User: How does a small helical protein hold a patch where greasy strands run up against polar loops and charged side chains? Buried greasy contacts want a close fit, while any polar group that gets covered wants a partner. The target is an RND efflux pump membrane fusion protein from Bacteroidota, annotated as containing a barrel-sandwich domain, and the sequence may be only one domain of it. The binder is an 80-residue minibinder.
Target sequence: MKRLFTILILLPALTACRDNDKKYDASGRFEATELIISSEANGKVMELWAEEGVKVDSGSVLGYIDTIQLSLQKRRLLVGNQAVRARRADVSKQIAVLKQQVTNLEVERERAQKLVKADAGNRKTLEDIEAQIHTLQRQIEAQRSALENGNLSADKEGAAIEIQVAQTEDLIRKSIIVAPISGTISVKYVNRGEFRGIGQPLLKMADMDNLILRAYVSAKDLSGIKVGDEVALYTGFDEETIKEYKGVISWISQEAEFTPKNIQSRDQRSNLVYAVKISVKNDGYIKMGMYGDVKFKKSNQ
Starting binder sequence: SSSFSVEEVIERLRERLEQLMARLREMGRDELLEEAEEALEEINEALEEYENKGMSFPEIQPELAEFIVFFQVIAYAVEQ

In silico complex, binder last:
Amino acid sequence: MKRLFTILILLPALTACRDNDKKYDASGRFEATELIISSEANGKVMELWAEEGVKVDSGSVLGYIDTIQLSLQKRRLLVGNQAVRARRADVSKQIAVLKQQVTNLEVERERAQKLVKADAGNRKTLEDIEAQIHTLQRQIEAQRSALENGNLSADKEGAAIEIQVAQTEDLIRKSIIVAPISGTISVKYVNRGEFRGIGQPLLKMADMDNLILRAYVSAKDLSGIKVGDEVALYTGFDEETIKEYKGVISWISQEAEFTPKNIQSRDQRSNLVYAVKISVKNDGYIKMGMYGDVKFKKSNQ
Amino acid sequence: SSSFSVEEVIERLRERLEQLMARLREMGRDELLEEAEEALEEINEALEEYENKGMSFPEIQPELAEFIVFFQVIAYAVEQ
């Protein structure tokens, strides 16, 4: 083939080659959405069961990071909350003595009032008893208010500790290494026993079920396509095993690009292309970086 | 299911915990042994609810996290 093209670069061969050049409307390469799974906790990687090349489902548990210090912190907070709750007063029990004194004086007030109504009692004695009752009632309300404010303060402190417990529980949950999407583990950055801080990479994975063909479309063909259009995709390892897939245009670039080249010619300056992304479901055949060809509907040759 | 499913991870950890519980029994650590039995009951109930009610992973993740924490505590206690 190479020697025939070199030696036979004459009029007939050039004409035949040009007639076959536009069998497809666009070409590109398949990409996968990639994700770096980073640590959300500080600590030693205690387990990391995932290995490179393994397919995992969304929500799979891939390992975990050491949580012993967070567990101890949570335990200290829970014990502290118990201590705060133990400071609450039983308001009714603590004012019971003063309440009994009021009850006793109410009996005396009734006796004195009966004597005054029967013209056998001193009104000053009744007024003195009533004044004592009012004084004790004010004392009861002052003590009740102080105890209730103390209980409210303890309740608010306890609620603050409960928030700290919830924060610690959230950090503990973040120690579980979880696959956020379905896909294949492409890189393992750490091994069991290594330390990782928050934000440091653990694994890299790729969504191999939902691929994107990044193709380049000529400016003249651009007017005939739009986001949402269904297209036919063709790929294979050789021309005898080409498989057809259905794809949907998900994105069209707003910026033109020149054909990739080190040196631009005058003809290449007129060949502007636009990148398009075409979503496709993978049956497991397509690998990242495979070449793919596109036919648009109503595209001619 | 896969070897990384919630069910498979819990089963793997339960087996390892049961081995540690045999060690706790030999060491006479009855309080920790009782706590381990309670943790097994809690995770078994959570797993049953997960499987029967179609729970999502975020719904069972707190229970799994608590089980992993407890497993690590027991593993450290046996090593000491």
């Amino acid at each position: 083939m190479k020697r025939l093209f070199t030696i036979l670069i004459l009029l007939p061969a050039l004409t035949a080659c040009r007639d076959n050049d536009k069998k497809y409307d666009a070409s590109g390469r398949f990409e996968a959405t990639e994700l770096i799974i980073s640590s959300e906790a500080n600590g030693k990687v205690m387990e990391l069961w995932a290995e490179e090349g393994v397919k995992v489902d969304s929500g799979s548990v891939l390992g975990y990071i050491d949580t012993i210090q967070l567990s101890l912190q949570k335990r200290r907070l829970l014990v502290g909350n118990q201590a705060v709750r133990a400071r609450r007063a039983d308001v009714s029990k603590q004012i019971a003595v003063l309440k009994q004194q009021v009850t006793n004086l109410e009996v005396e007030r009734e006796r004195a009032q009966k004597l005054v109504k029967a013209d056998a009692g001193n009104r000053k004695t009744l007024e003195d008893i009533e004044a004592q009752i009012h004084t004790l009632q004010r004392q009861i309300e002052a003590q009740r208010s102080a105890l209730e404010n103390g209980n409210l303060s303890a309740d608010k402190e306890g609620a603050a500790i409960e928030i700290q417990v919830a924060q610690t529980e959230d950090l503990i949950r973040k120690s579980i290494i979880v696959a956020p999407i379905s896909g294949t583990i492409s890189v393992k950055y750490v091994n069991r026993g290594e330390f990782r801080g928050i934000g440091q990479p653990l694994l890299k994975m790729a969504d191999m079920d939902n691929l994107i063909l990044r193709a380049y479309v000529s400016a003249k063909d651009l007017s005939g396509i739009k986001v949402g259009d269904e297209v036919a995709l063709y790929t294979g390892f050789d021309e005898e095993t080409i498989k057809e897939y259905k794809g949907v245009i998900s994105w069209i670039s707003q910026e033109a690009e020149f054909t990739p080249k080190n040196i631009q010619s005058r003809d290449q300056r007129s060949n502007l292309v636009y990148a398009v992304k075409i979503s496709v479901k993978n049956d497991g055949y397509i690998k990242m970086g495979m070449y793919g060809d596109v036919k648009f509907k109503k595209s001619n040759q | 299911s896969s070897s990384f499913s919630v069910e498979e991870v819990i089963e793997r950890l339960r087996e390892r915990l049961e081995q540690l519980m045999a060690r706790l029994r030999e060491m006479g650590r009855d309080e920790l042994l009782e706590e381990a039995e309670e943790a097994l009951e809690e995770i078994n109930e959570a797993l049953e609810e997960y499987e029967n009610k179609g729970m999502s992973f975020p719904e069972i993740q707190p229970e799994l996290a608590e089980f992993i924490v407890f497993f690590q505590v027991i593993a450290y206690a046996v090593e000491q």

Advisor: Everything here, poses and binding outcomes alike, is inferred from computed structures; nothing was measured. In the starting model, the binder's N-terminal loop and helix 1 lie near the target's Trp49, and helix 3 runs along Tyr64, Thr67, Ile172 and Ile176. The loop residue Phe4 sits among Trp49, Ala50, Val54, Val56, Ser60 and Leu62. On helix 1, Arg16 forms a salt bridge with the target's Glu47.

User: The first round changes that loop residue. Is F4L an upgrade over the starting design for binding?

Advisor: No, it's a predicted downgrade, and the starting design stays the best. Phe4 touches a broad greasy surface, and its backbone hydrogen-bonds with the backbone of the target's Val61. The model gives no reliable placement for the leucine version, so its contacts can't be compared. A plausible reason is size: leucine is smaller than phenylalanine and may fill this site less well.

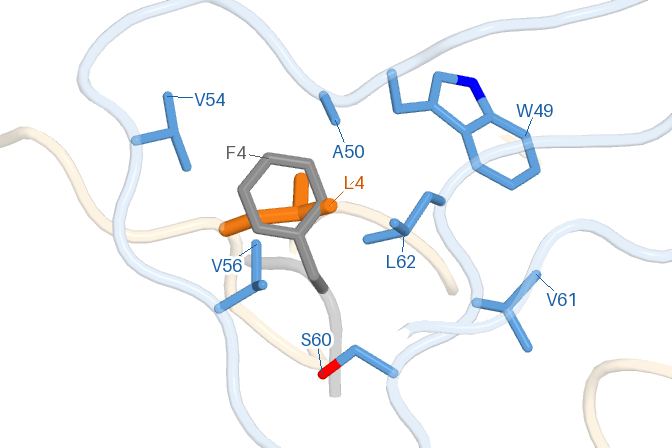
F4L, with the old side chain in gray, the new one in orange and target residues in blue, including Trp49, Val54, Val56 and Leu62. The close-ups each come from a single predicted structure, whose polar contacts are dashed; some don't hold up in repeat predictions, and the text doesn't count them.

User: Next is a position in helix 3. State whether L64I is favourable or unfavourable for binding.

Advisor: Favourable, by prediction, so L64I is carried forward. Leu64 touches the target's Ile176, whereas Ile64 touches Val61 in a pose that has shifted. Around it, the binder's Leu13 gains Trp49, and Phe57 moves from Val61 to Asp57 and Ser60. Phe4 loses its backbone hydrogen bond with Val61, and Val9 loses its contact there. Leucine and isoleucine are equally greasy and differ only in branching, so shape may matter, but this mix of gains and losses doesn't really explain the result.

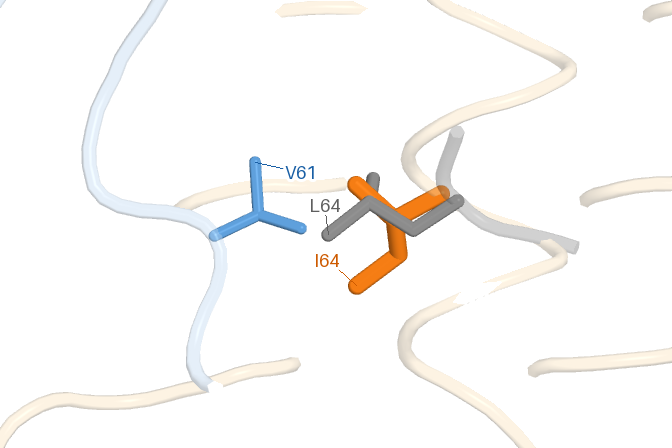
L64I beside the target's Val61, with the old binder laid onto the new pose.

User: Further along helix 3, does A75R favour binding or disfavour it?

Advisor: Neither, it seems; the prediction is about level, and the best design so far keeps Ala75. The alanine has no steady contact with the target, while Arg75 reaches the target's Met46. Nearby, Phe57 and Gln61 trade some loop contacts for others. Arginine is long and flexible, so one added contact may be worth little.

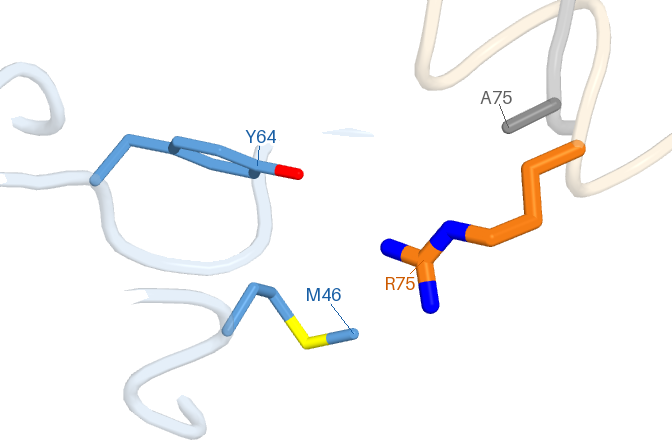
A75R near the target's Met46 and Tyr64.

User: Also in helix 3, is Q72F an upgrade over the best design so far?

Advisor: No, it's a downgrade, and a large one in the predictions, so Gln72 stays. Gln72 lies against the target's Tyr64, and its side chain hydrogen-bonds to both the side chain and the backbone of Thr67. The phenylalanine version has no trustworthy placement. The likely reason is polarity: a phenylalanine side chain can't make those hydrogen bonds.

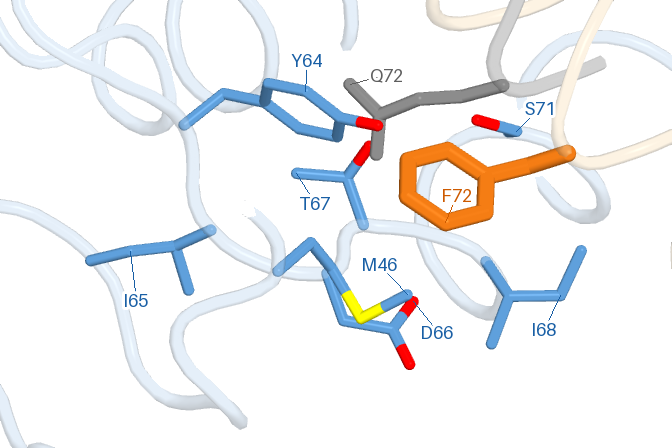
Q72F near the target's Tyr64, Thr67 and Ile68.

User: At the start of helix 3, is F57L favourable or unfavourable?

Advisor: Favourable, the model predicts, and F57L joins L64I in the best design so far. The binder's Phe57 touches the target's Asp57 and Ser60; Leu57 touches both and adds Gly59. The binder's Gln61 also moves, giving up Ser60 and a hydrogen bond to the backbone of Val61 while gaining Val178. A smaller side chain may simply suit this small, polar loop better than a bulky ring.

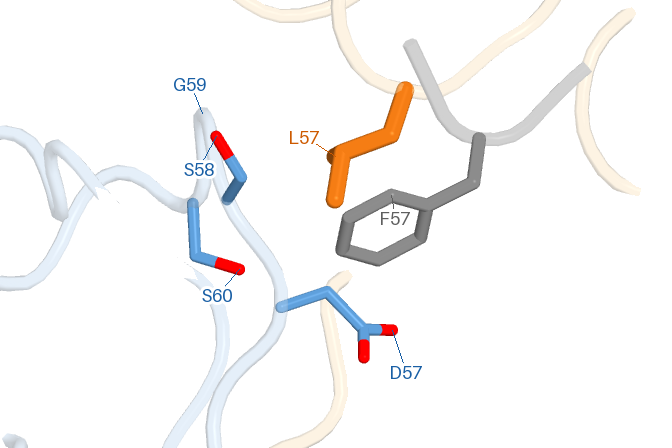
F57L at the target loop formed by Asp57, Ser58, Gly59 and Ser60.

User: Back towards the far end of helix 3, does V73D favour binding or disfavour it?

Advisor: It favours it, according to the predictions, and V73D is carried forward too. Val73 rests against the target's Arg75, a charged partner for a greasy side chain. Asp73 instead hydrogen-bonds to Ser71. The inference is that a polar, acidic side chain suits this polar, positively charged corner better than valine does.

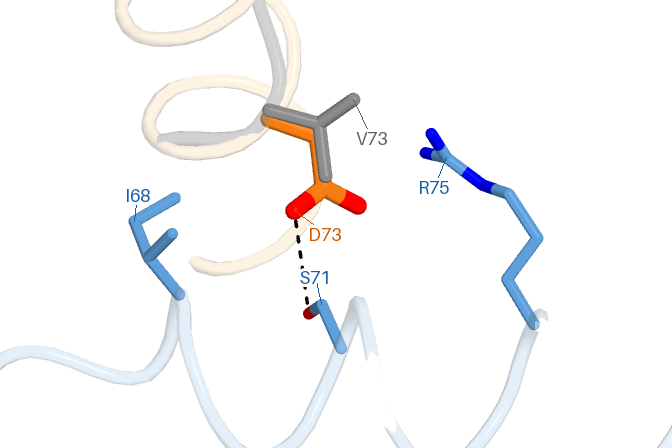
V73D near the target's Ile68, Ser71 and Arg75.

User: Now the middle of helix 3. Is Q61S an upgrade?

Advisor: No, it's a sideways move in the predictions, so Gln61 stays. Gln61 touches the target's Val178. Ser61 is too short to do the same job, but its side chain hydrogen-bonds to the backbone of Gly59. One modest contact replaces another, which may be why little changes.

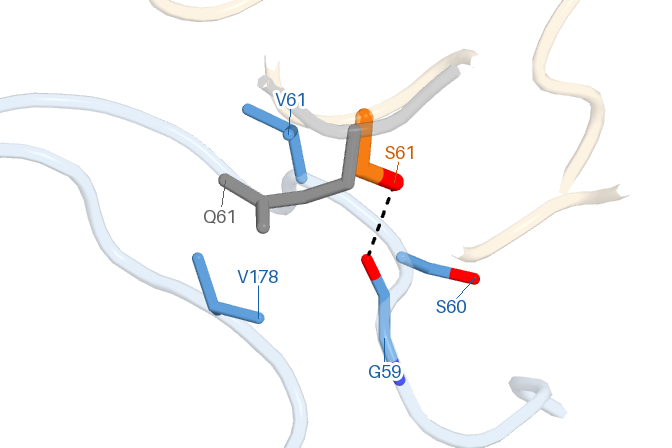
Q61S near the target's Gly59, Ser60, Val61 and Val178.

User: Near the start of helix 1, is V9P favourable or unfavourable?

Advisor: Neither; it looks neutral by prediction, and the best design so far keeps Val9. Both valine and proline touch the target's Trp49, though Arg12 loses its own contact with that residue in the proline version. Proline often disturbs the middle of a helix, but it is easier to accommodate near the beginning, which may be why it does no clear harm here.

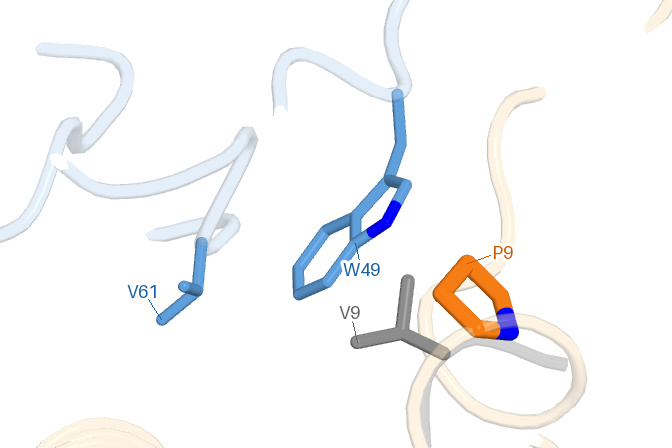
V9P beside the target's Trp49 and Val61.

User: Q72F comes up again, this time with Leu57 and Asp73 in place. Does it favour binding or disfavour it now?

Advisor: It disfavours it, again by a wide predicted margin, and Gln72 remains. This time there is a pose to read. Gln72 touches the target's Tyr64, Asp66 and Thr67, with hydrogen bonds to Thr67's side chain and backbone. Phe72 reaches Met46, Tyr64 and Ile68 but loses those hydrogen bonds. Asp73 gains a salt bridge with the target's Arg75, while Phe4, Leu57 and Ile68 each drop a contact. The added greasy contact apparently doesn't repay the lost polar pairing.

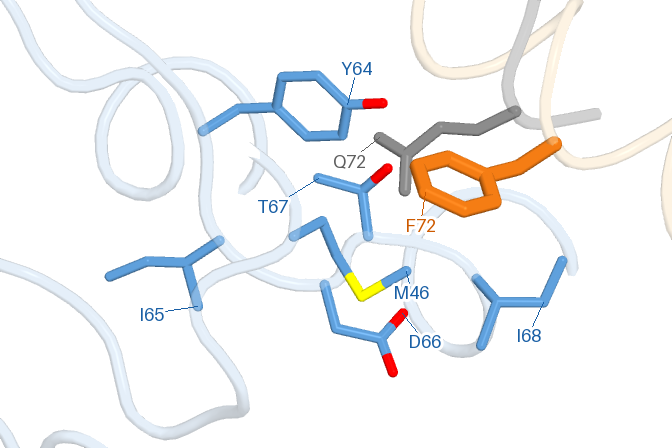
Q72F in the updated design, near the target's Met46, Tyr64, Thr67 and Ile68.

User: In the N-terminal loop, is S2A an upgrade over the best design so far?

Advisor: No, it's a sideways move, as far as the model can tell, and Ser2 stays. With either residue, the binder's backbone hydrogen-bonds with the backbone of the target's Lys55. The substitution removes only the serine hydroxyl, which has no recorded contact to lose.

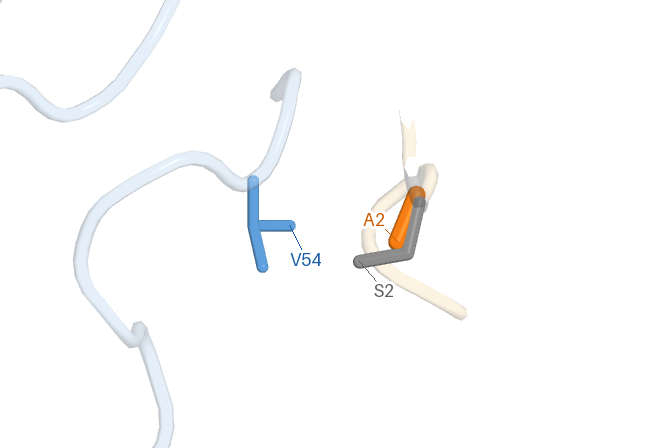
S2A near the target's Val54.

User: Returning to helix 3, is V69K favourable or unfavourable?

Advisor: Unfavourable, by prediction, so Val69 is kept. Val69 touches the target's Ile172, and Lys69 still does. Elsewhere, the binder's Ile68 loses Trp49 and Gln72 loses its packing against Thr67. A likely cost is placing a charged lysine in greasy surroundings with no acidic partner recorded for it.

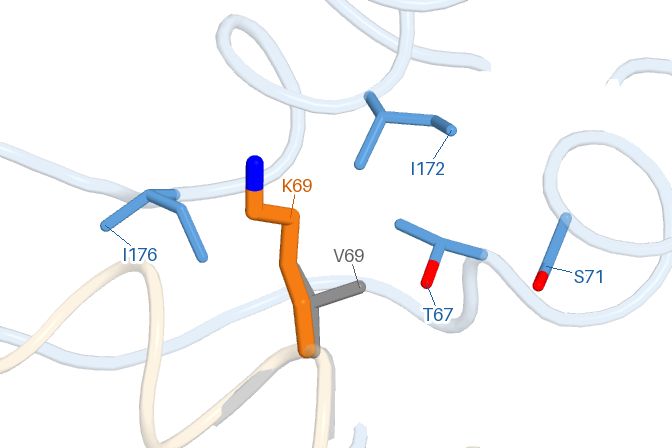
V69K near the target's Thr67, Ser71, Ile172 and Ile176.

User: At the same position, does V69I favour binding or disfavour it?

Advisor: Neither, it seems; the predicted result is about even, and Val69 stays. Ile69 keeps the contact with the target's Ile172. The side chain remains greasy and grows only slightly, so a small effect is reasonable.

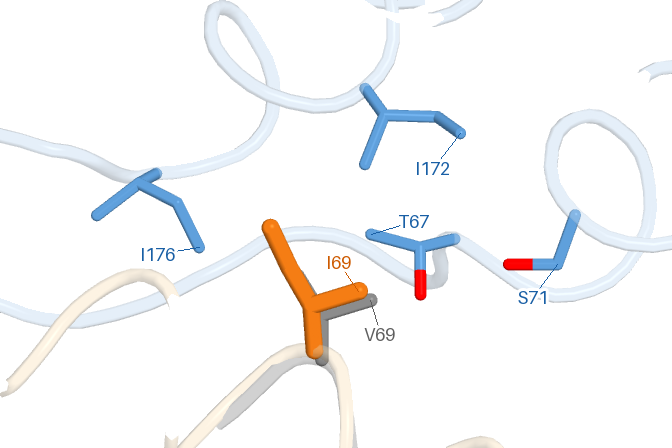
V69I near the target's Thr67, Ser71, Ile172 and Ile176.

User: Back at the loop position from the first round, is F4M an upgrade?

Advisor: No, it's a sideways move in the predictions, and Phe4 stays. In the best design so far, Phe4 touches the target's Trp49, Ala50, Val54, Val56, Ser60, Val61 and Leu62, and its backbone hydrogen-bonds with that of Lys55. Met4 keeps the greasy contacts except Val61, and also loses Ser60 and the backbone hydrogen bond. Ser2's backbone bond with Lys55 goes as well, as does Ile68's contact with Trp49. Methionine's long, greasy side chain may cover enough of the site to compensate.

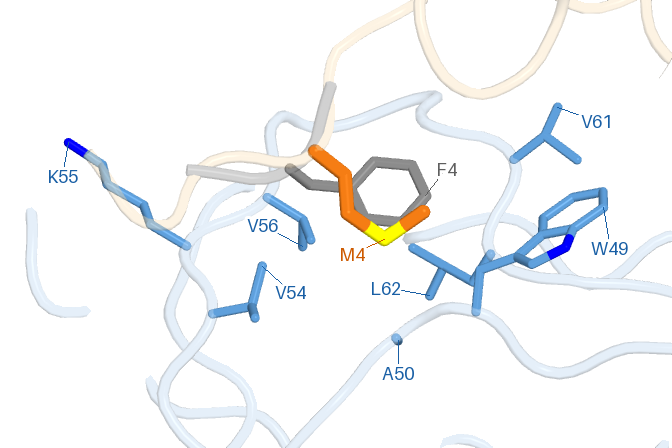
F4M near the target's Trp49, Val54, Val56 and Leu62.

User: And next door in the loop, is S3N favourable or unfavourable?

Advisor: Neither; it looks neutral in the model, and Ser3 stays. Serine and asparagine both make only marginal contact with the target's Val54 and Lys55. Swapping one small polar side chain for another at the edge of the interface would be expected to matter little.

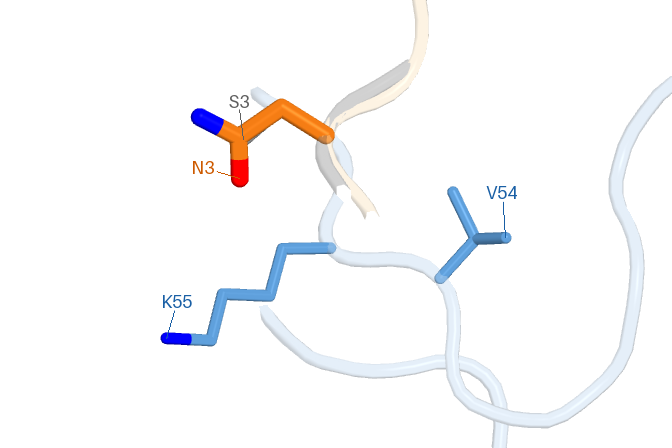
S3N near the target's Val54 and Lys55.

User: Where does that leave the design?

Advisor: The overall best is the starting design with L64I/F57L/V73D, predicted to bind far better than the start. Each substitution was predicted to help when it was added to the ones before it.
Final binder sequence: SSSFSVEEVIERLRERLEQLMARLREMGRDELLEEAEEALEEINEALEEYENKGMSLPEIQPEIAEFIVFFQDIAYAVEQ

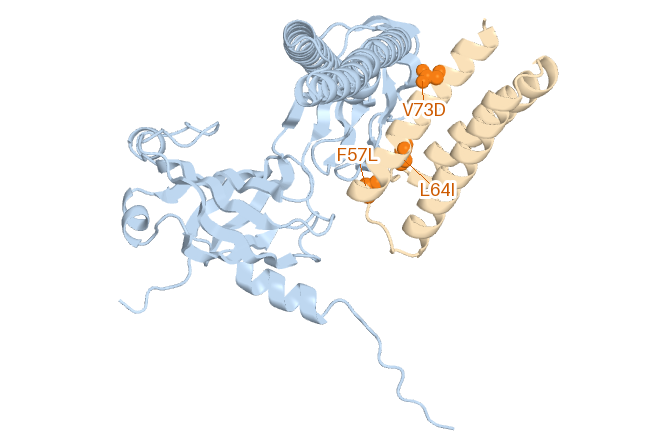
The whole final complex, with the target in pale blue, the binder in pale orange and the substituted side chains as orange spheres.

User: So what does this target want from a binder?

Advisor: The predictions favor matching each part of the patch with its own kind of side chain.

At position 4, they favor a large greasy residue that spreads over the target's Trp49, Val54, Val56 and Leu62. Phenylalanine and methionine come out about level and leucine worse, so an aromatic ring isn't strictly required.

At position 72, keep glutamine, which pairs with Thr67. Phenylalanine fails badly in both backgrounds, though no other polar residue was tried.

At position 69, beside Ile172, stay greasy: valine and isoleucine are about equal, and lysine is worse. At position 64, isoleucine is favored over leucine, though the shifted pose leaves the reason uncertain. Leucine is favored over phenylalanine at position 57, against the polar loop, and aspartate over valine at position 73, near Ser71 and Arg75.

Positions 2, 3, 9, 61 and 75 tolerate the single changes tried there, so they look like poor places to seek large gains. Arg16's salt bridge with Glu47 persists in the final model, but no substitution tested its worth.

Above all, avoid giving up a paired polar group for extra grease, or placing an unpaired charge among greasy residues.